# Editing a minibinder against a plasmid stabilization protein

The target is a plasmid stabilization system protein from Oscillospiraceae, or possibly one domain of it. Its site spans helices and neighbouring strands, mixing nonpolar side chains with charged ones, notably arginines.

Target sequence: MDYRIRYLPVSRQNLDDILKYFSGFYPGTLLRFVMDQRQCIDNLRTQPLMYSVYADFPVYRHIPVGDYIVFYVVNESNRTVEIHRILNGKQNVQSILDKDIV

Starting binder, 81 residues: NKKDKELVYLAYAFTKVEIQVHDAEVEGKSEEEVKEVLKKELKKAYKKISDKLSKKIKKAFKKFAENPDPDFTAFLESLAQ

Modelled complex:
């Protein structure tokens, strides 16, 4: 039985901001990003554990997509992959993820 | 070019539609209900961006939305030719 994908609200905002950024600069970059991130996240439906844990915060697994990193958590209780953040690798990732851990 | 800009508007819109489809699946909606969500969200997306689309692309979008495929990649690729 496949896992379901749930984007947390902040990750939807992250994605929207990224798409707005690319739409102002390079259309080919936006198209490539959309197709790549979509494929990577779709793979999680059947292979939720295919991407490595993030060593600094091992509750998260992470997917590099261009200059960005998708952070997700597999929730086995409801068979859902939770997309927590989509961040540029140059941001203060540690500070941002510290706030998310409950 | 203008066609590339239109593909950008479509890619942006379809990404947001796909998130709504994911929400419907998480809520436990049936395959038929999920397809209705997809149709509904595509209509909303069209309304938001149709004024930025050429007549040819608008026609293609409307046809796609009548019997949509969850995999938007094939549709976008067909327009890029």
């Amino acid at each position: 039985m496949d896992y379901r994908i749930r984007y947390l609200p902040v990750s939807r905002q992250n994605l929207d901001d990224i798409l707005k950024y690319f739409s102002g600069f390079y259309p080919g970059t936006l198209l490539r990003f959309v197709m790549d991130q979509r494929q990577c996240i779709d793979n999680l439906r059947t292979q939720p554990l295919m991407y490595s844990v993030y060593a600094d915060f091992p509750v998260y697994r992470h997917i590099p997509v261009g200059d960005y990193i998708v952070f997700y958590v597999v929730n086995e209780s409801n068979r859902t992959v939770e997309i927590h953040r989509i961040l540029n690798g140059k941001q203060n990732v540690q500070s941002i993820l510290d706030k998310d851990i409950v | 070019n203008k066609k590339d800009k239109e593909l950008v508007y479509l890619a942006y819109a379809f990404t947001k539609v796909e998130i709504q489809v994911h929400d419907a699946e998480v809520e436990g909606k049936s395959e038929e209900e999920v397809k209705e969500v997809l149709k509904k969200e595509l209509k909303k997306a069209y309304k938001k961006i149709s004024d930025k689309l050429s007549k040819k692309i608008k026609k293609a979008f409307k046809k796609f939305a009548e019997n949509p495929d969850p995999d938007f990649t094939a549709f976008l690729e067909s327009l890029a030719q």

Every structure here, and every gain, loss or tie, was a computational estimate, not a measurement. The binder began with its first helix lying along the site, supported by its fourth helix and the loop before it. Each round applied edits to the best design so far and was judged against it. Edits always refer to the binder.

## Round 1: K16M and I19V

Modeling suggested that, upon K16M and I19V, the binder gained affinity, and both were carried forward. In the first helix, K16 had formed a salt bridge with target D16; methionine instead packed against target L15 and D16. The smaller V19 still touched target Y7 and R12, while binder Y12 added a hydrogen bond to the backbone of target D16. Nonpolar packing may have suited this spot better than a charge pair, though neither edit was tested alone.

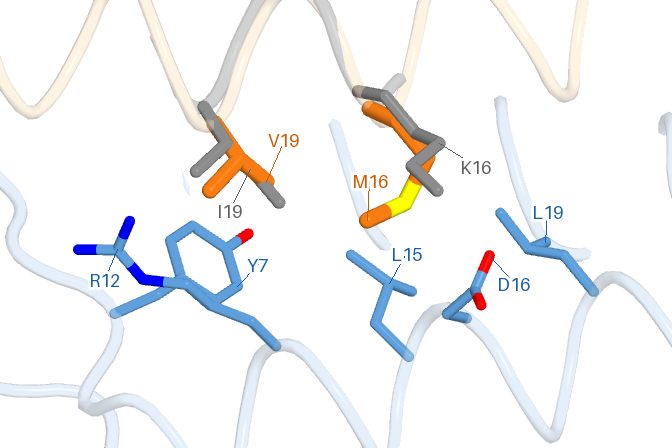
I19V and K16M near target Y7, R12, L15 and D16, with old side chains gray, new ones orange and target residues blue. Only one of the repeated predictions is pictured each time, with dashes for its possible hydrogen bonds; a bond that most other predictions lack is treated as absent in the text.

## Round 2: L7N, T15R and M16K

On this prediction, L7N, T15R and M16K would make binding much weaker. N7 still touched target L31, and R15 gained a salt bridge with target D16. However, the restored K16 found no steady partner, and binder Y12 lost its hydrogen bonds to target D16. The arginine may have competed with the tyrosine for that aspartate.

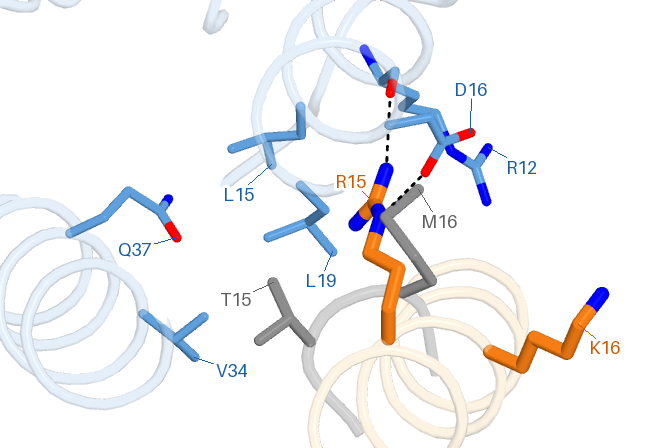
T15R and M16K near target R12, L15, D16 and L19.

## Round 3: V8F and H22L

The V8F and H22L variant was predicted to bind worse and was dropped. Binder V8 had nestled among target S23, P27, L30 and L31; phenylalanine reached G28 but lost S23 and L31, suggesting a poorer fit. L22 kept the histidine's packing on target I5 and Y7 but could not make its hydrogen bond to R45.

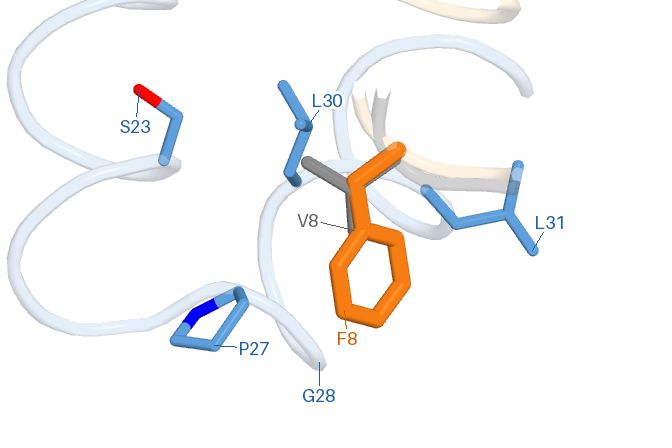
V8F near target S23, P27, G28, L30 and L31.

## Round 4: L7I, A11E and F72I

One would expect the L7I, A11E and F72I variant to bind about as tightly as the best design so far, which stayed in place. I7 only grazed target L31, and I72, in the fourth helix, gave up the phenylalanine's packing on target V34 and R38. E11 traded target V34 for L31 and formed a salt bridge with R38, while binder D71 lost its own. Gains and losses may have cancelled.

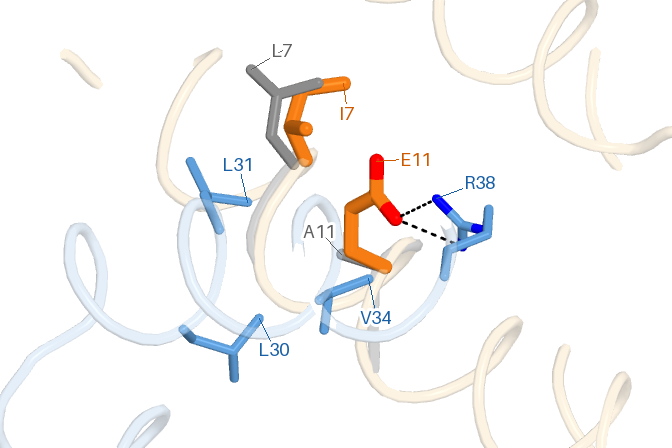
A11E and L7I near target L30, L31, V34 and R38.

## Round 5: E18W, V26Y and F72M

In the model, E18W, V26Y and F72M seemed to strongly disfavor complex formation. W18 lay against target V34 and R38 but gave up the glutamate's salt bridge to R38, and M72 made no lasting contact. Y26 reached target T80 and hydrogen-bonded to the backbone of R4, while binder E25 lost its bond there. The larger rings may have displaced useful interactions.

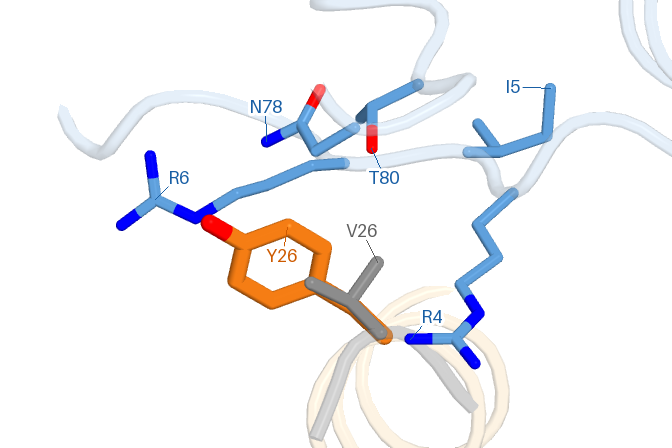
V26Y near target R4, R6 and T80.

## Round 6: D23N, V26A and Q81S

Together, D23N, V26A and Q81S raised predicted affinity, and all were carried forward. D23 had formed a salt bridge with target R12. Asparagine, whose amide can donate hydrogen bonds, instead bonded to the backbone of target Y7 and packed against that residue, while binder Q20 picked up R12. A26 still touched target R6, and position 81 had no steady contact before or after. The new hydrogen bonds plausibly outweighed some lost packing at binder L7, A11 and T15.

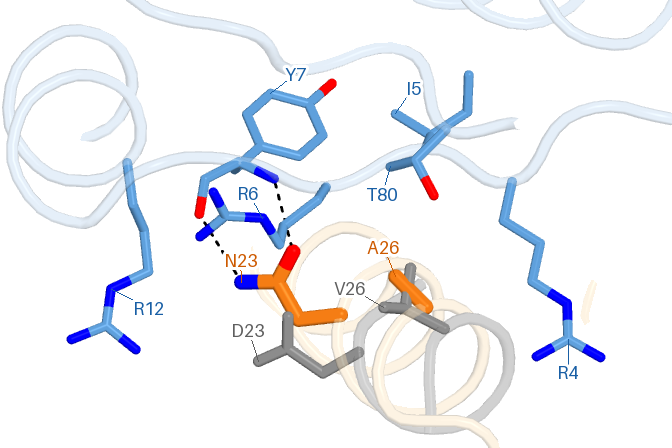
V26A and D23N near target R4, R6, Y7 and R12.

## Round 7: M16Y, V19I and N23D

Modeling suggested that M16Y, V19I and N23D cost the binder much of its affinity. Y16 lost the methionine's packing on target L15 and D16, while I19 kept the valine's partners. D23 formed salt bridges with target R6 and R12 but surrendered the backbone bond to Y7. Binder Y12 also lost its bond to the target backbone. Added charge pairs apparently could not repay these losses.

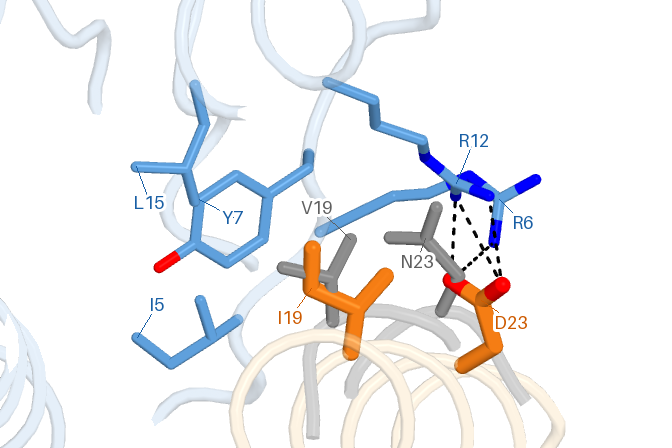
V19I and N23D near target R6, Y7, R12 and L15.

## Round 8: E32K and A74M

By this estimate, E32K and A74M would leave binding about the same, and they were not kept. Neither position, in the second and fourth helices respectively, held a steady target contact before or after, which probably explains why even a charge reversal mattered so little.

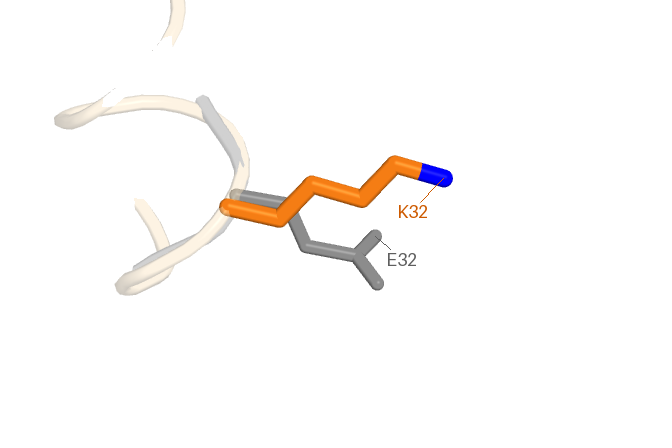
E32K, with no target residue close enough to be drawn.

## Round 9: A11G and E18P

The A11G and E18P variant was computed to bind far worse and was discarded. Position 11 touched the target only lightly either way. P18 still met target R38, but without a salt bridge. Glycine makes a helix more flexible and proline interrupts its backbone hydrogen bonding, so the pair may have unsettled the main binding helix; binder V8 and Y12 both lost contacts.

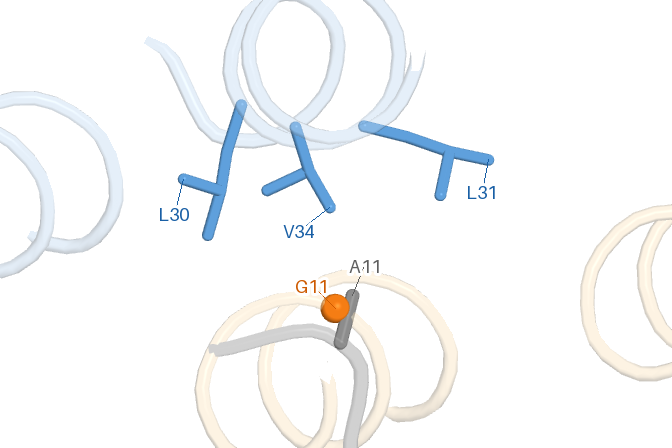
A11G near target L30, L31 and V34.

## Round 10: Y12N and E18D

One would expect the Y12N and E18D variant to bind more weakly. Binder Y12 had hydrogen-bonded to target D16 and packed against D16, L19, K20, S23 and L30. The small asparagine managed only contact with L19 and a hydrogen bond to S23. D18 preserved the salt bridge to target R38 but lost the packing there. Both shorter side chains probably left surface uncovered.

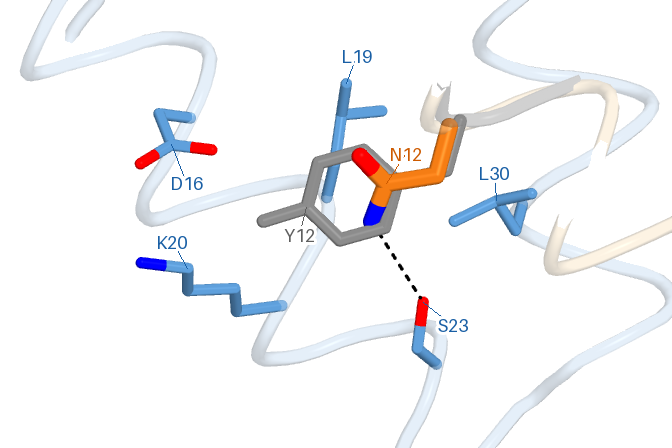
Y12N near target D16, L19, K20, S23 and L30.

## Round 11: M16E and A26I

Relative to the best design so far, M16E and A26I appeared in the model to heavily disfavor binding. The binder shifted on the target. E16 left target L15 and D16 for a salt bridge with R12, and I26 moved from target R6 to D2 and R4. Repulsion from target D16, extra bulk against the strand, or both could have driven the shift.

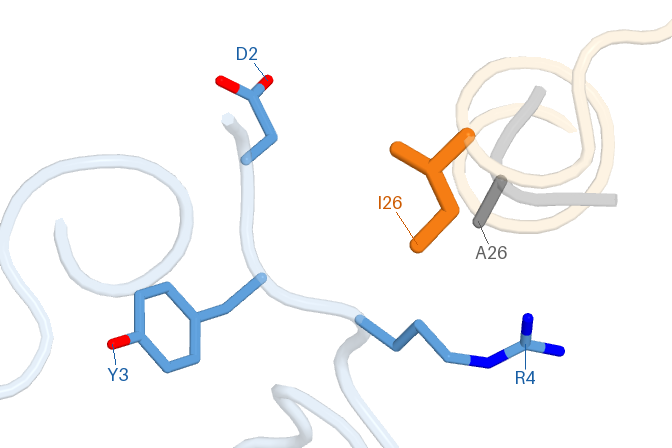
A26I near target D2, Y3 and R4, with the old binder laid onto the new pose.

## Round 12: Y12L and E18D

Y12L with E18D lowered predicted affinity. Leucine retained packing on target L19 and K20 but lacked the tyrosine's reach and its hydroxyl, and the bonds to target D16 disappeared. D18 again kept only its salt bridge to target R38. Nonpolar character seemed insufficient at position 12, although E18D, shared with round 10, could have contributed to both declines.

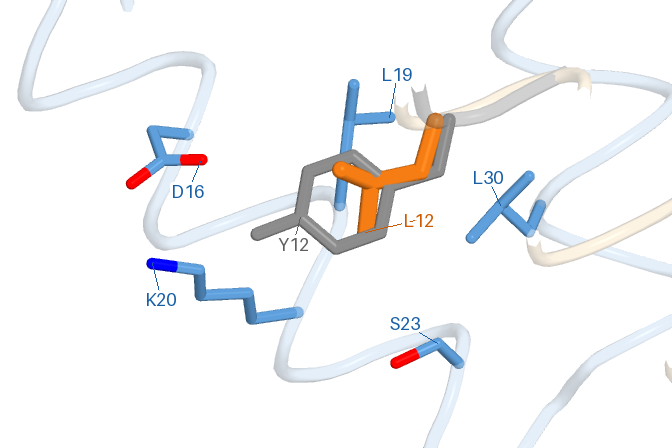
Y12L near target D16, L19, K20, S23 and L30.

## Round 13: E18A, Q20A and H22F

Modeling suggested that, upon E18A, Q20A and H22F, the binder roughly retained its affinity; the edits were not adopted. The alanines removed the salt bridge to target R38 and the hydrogen bond to target R12. F22, however, extended the histidine's packing on target I5 and Y7 to R38, I41 and R45. That broader contact may have compensated, showing that the E18 salt bridge was not indispensable in every setting.

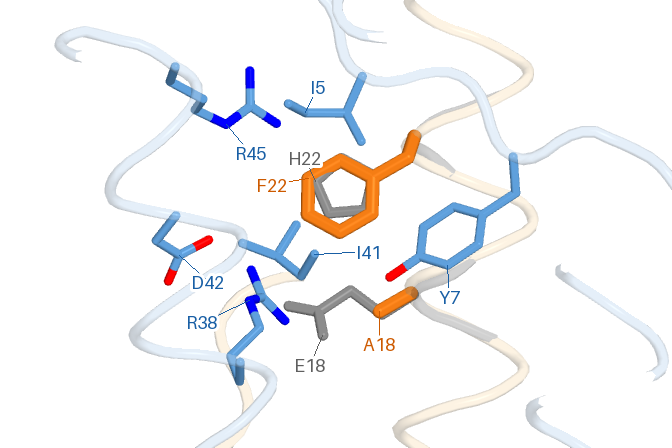
H22F and E18A near target I5, Y7, R38, I41 and R45.

## Round 14: E18K, G28V and D71E

On this prediction, E18K, G28V and D71E would weaken binding greatly. The binder adopted a different pose, with none of the edited residues in steady contact. Binder E18 and D71 had both paired with target R38, and G28, in a loop, had brushed target R4. Placing a positive lysine where an acid had met an arginine was a plausible cause, though not an isolated one.

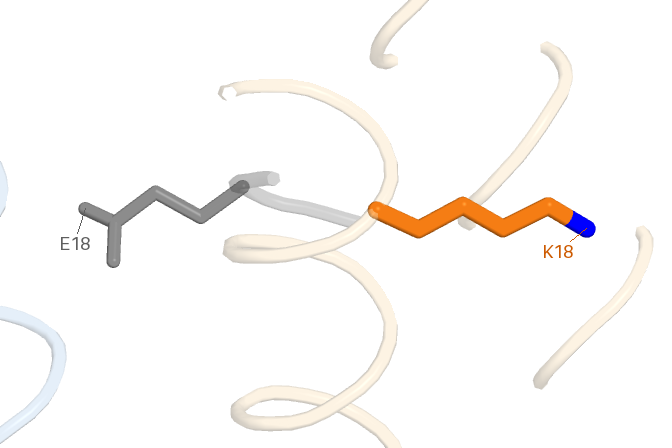
E18K, with the old binder laid onto the new pose and no target residue close enough to be drawn.

## Round 15: L7N, E18Q and V19I

The L7N, E18Q and V19I variant was predicted to bind worse and was set aside. N7 touched target L31, but the uncharged Q18 lost the salt bridge and scarcely reached target R38. I19 added contact with target L15 as binder M16 lost it. The isoleucine may merely have displaced its neighbour, leaving the loss at R38 unrepaid.

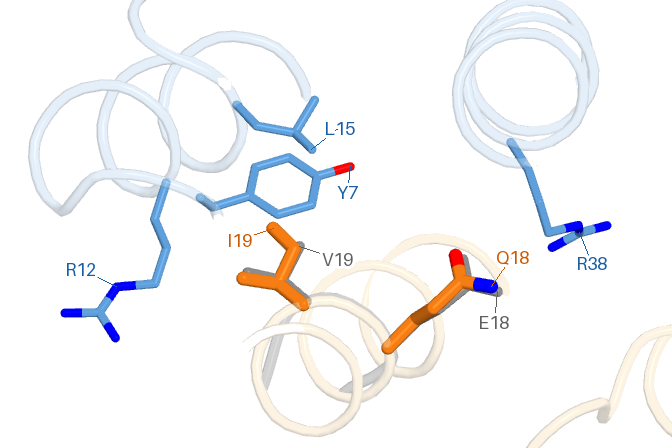
V19I and E18Q near target Y7, R12, L15 and R38.

## Round 16: E25K and T73V

One would expect the E25K and T73V variant to bind about equally well, and it was not retained. K25 lost the glutamate's salt bridge with target R45 but kept the hydrogen bond to the backbone of target R4. V73 rested on target M35 as the similarly shaped threonine had. The R45 charge pair seemed to contribute little.

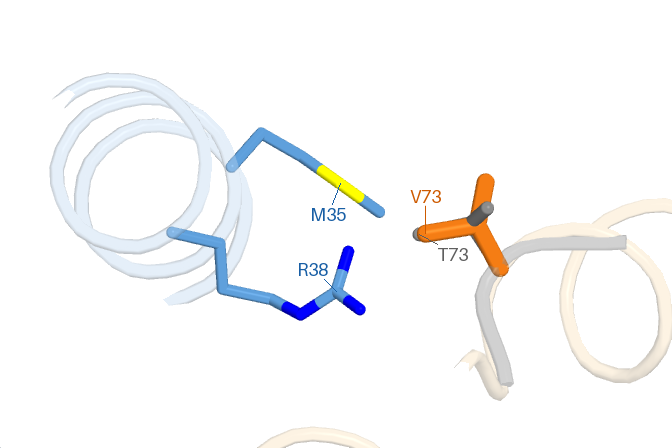
T73V near target M35 and R38.

## Round 17: A11K, E18F and A26P

The calculation indicated that A11K, E18F and A26P strongly disfavored complex formation. No reliable binding arrangement emerged, so new contacts could not explain the result. On chemical grounds, lysine brought charge toward target L30, L31 and V34, phenylalanine removed an acid beside target R38, and proline could have distorted the helix near target R6.

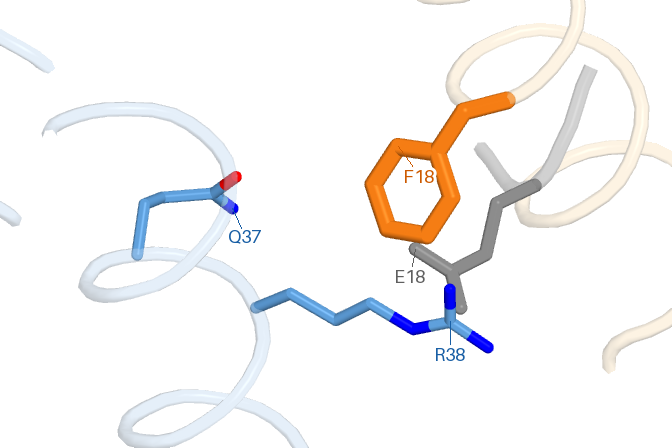
E18F near target Q37 and R38.

## Round 18: Y12N, E18Y and E25Y

Y12N, E18Y and E25Y sharply lowered predicted affinity. N12 again reached only target L19 and S23. Y18 packed on target R38 and Y25 kept the backbone bond to target R4, but the salt bridges to R38 and R45 were gone. Weakening the contacts at positions 12 and 18 together may explain the size of the drop.

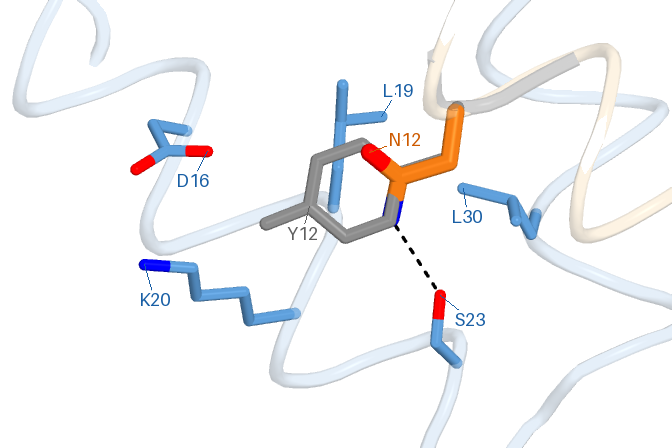
Y12N near target D16, L19, K20, S23 and L30.

## What this target wants from a binder

The overall best design came from round 6 and carried K16M, I19V, D23N, V26A and Q81S. It was predicted to bind far better than the start, with a confidently modelled interface.

Final binder: NKKDKELVYLAYAFTMVEVQVHNAEAEGKSEEEVKEVLKKELKKAYKKISDKLSKKIKKAFKKFAENPDPDFTAFLESLAS

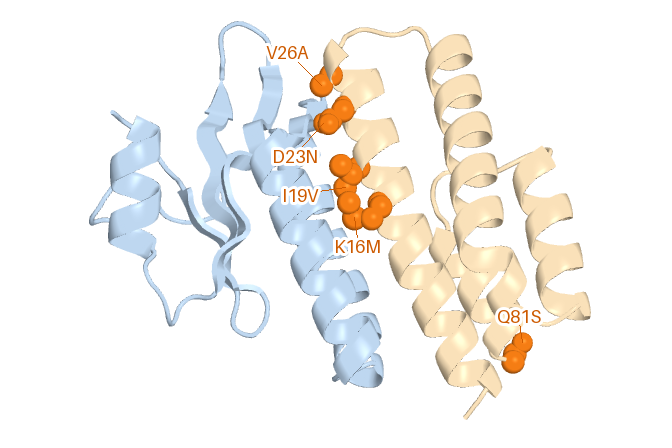
The whole final complex, with the target pale blue, the binder pale orange and side chains that differ from the start as orange spheres.

Because edits always came in groups, single-position preferences remain inferences. The predictions favor an intact first helix carrying most of the interface. At one end, they favor a compact V8 against target P27, L30 and L31, followed by Y12, which both packs broadly and hydrogen-bonds to target D16. In the middle, they favor a flexible, nonpolar M16 against target L15 and a small V19 against target Y7 and R12. Toward the strand, they favor the amide of N23 bonding to the backbone of target Y7, and a small A26 beside target R6.

Around target R38, the predictions favor acids at binder 18 and 71, with F72 and T73 covering target V34 and M35. Losing E18 was tolerated only alongside Q20A and H22F, making an aromatic ring at 22 worth testing alone. Positions 25, 32, 73 and 74 accepted the substitutions tried.

The predictions argue against glycine or proline within the first helix, bulky residues at 8 or 26, smaller ones at 12, and positive or aromatic ones at 18. They also caution against chasing salt bridges at 15, 16 or 23 at the expense of close packing and hydrogen bonds to the target's backbone.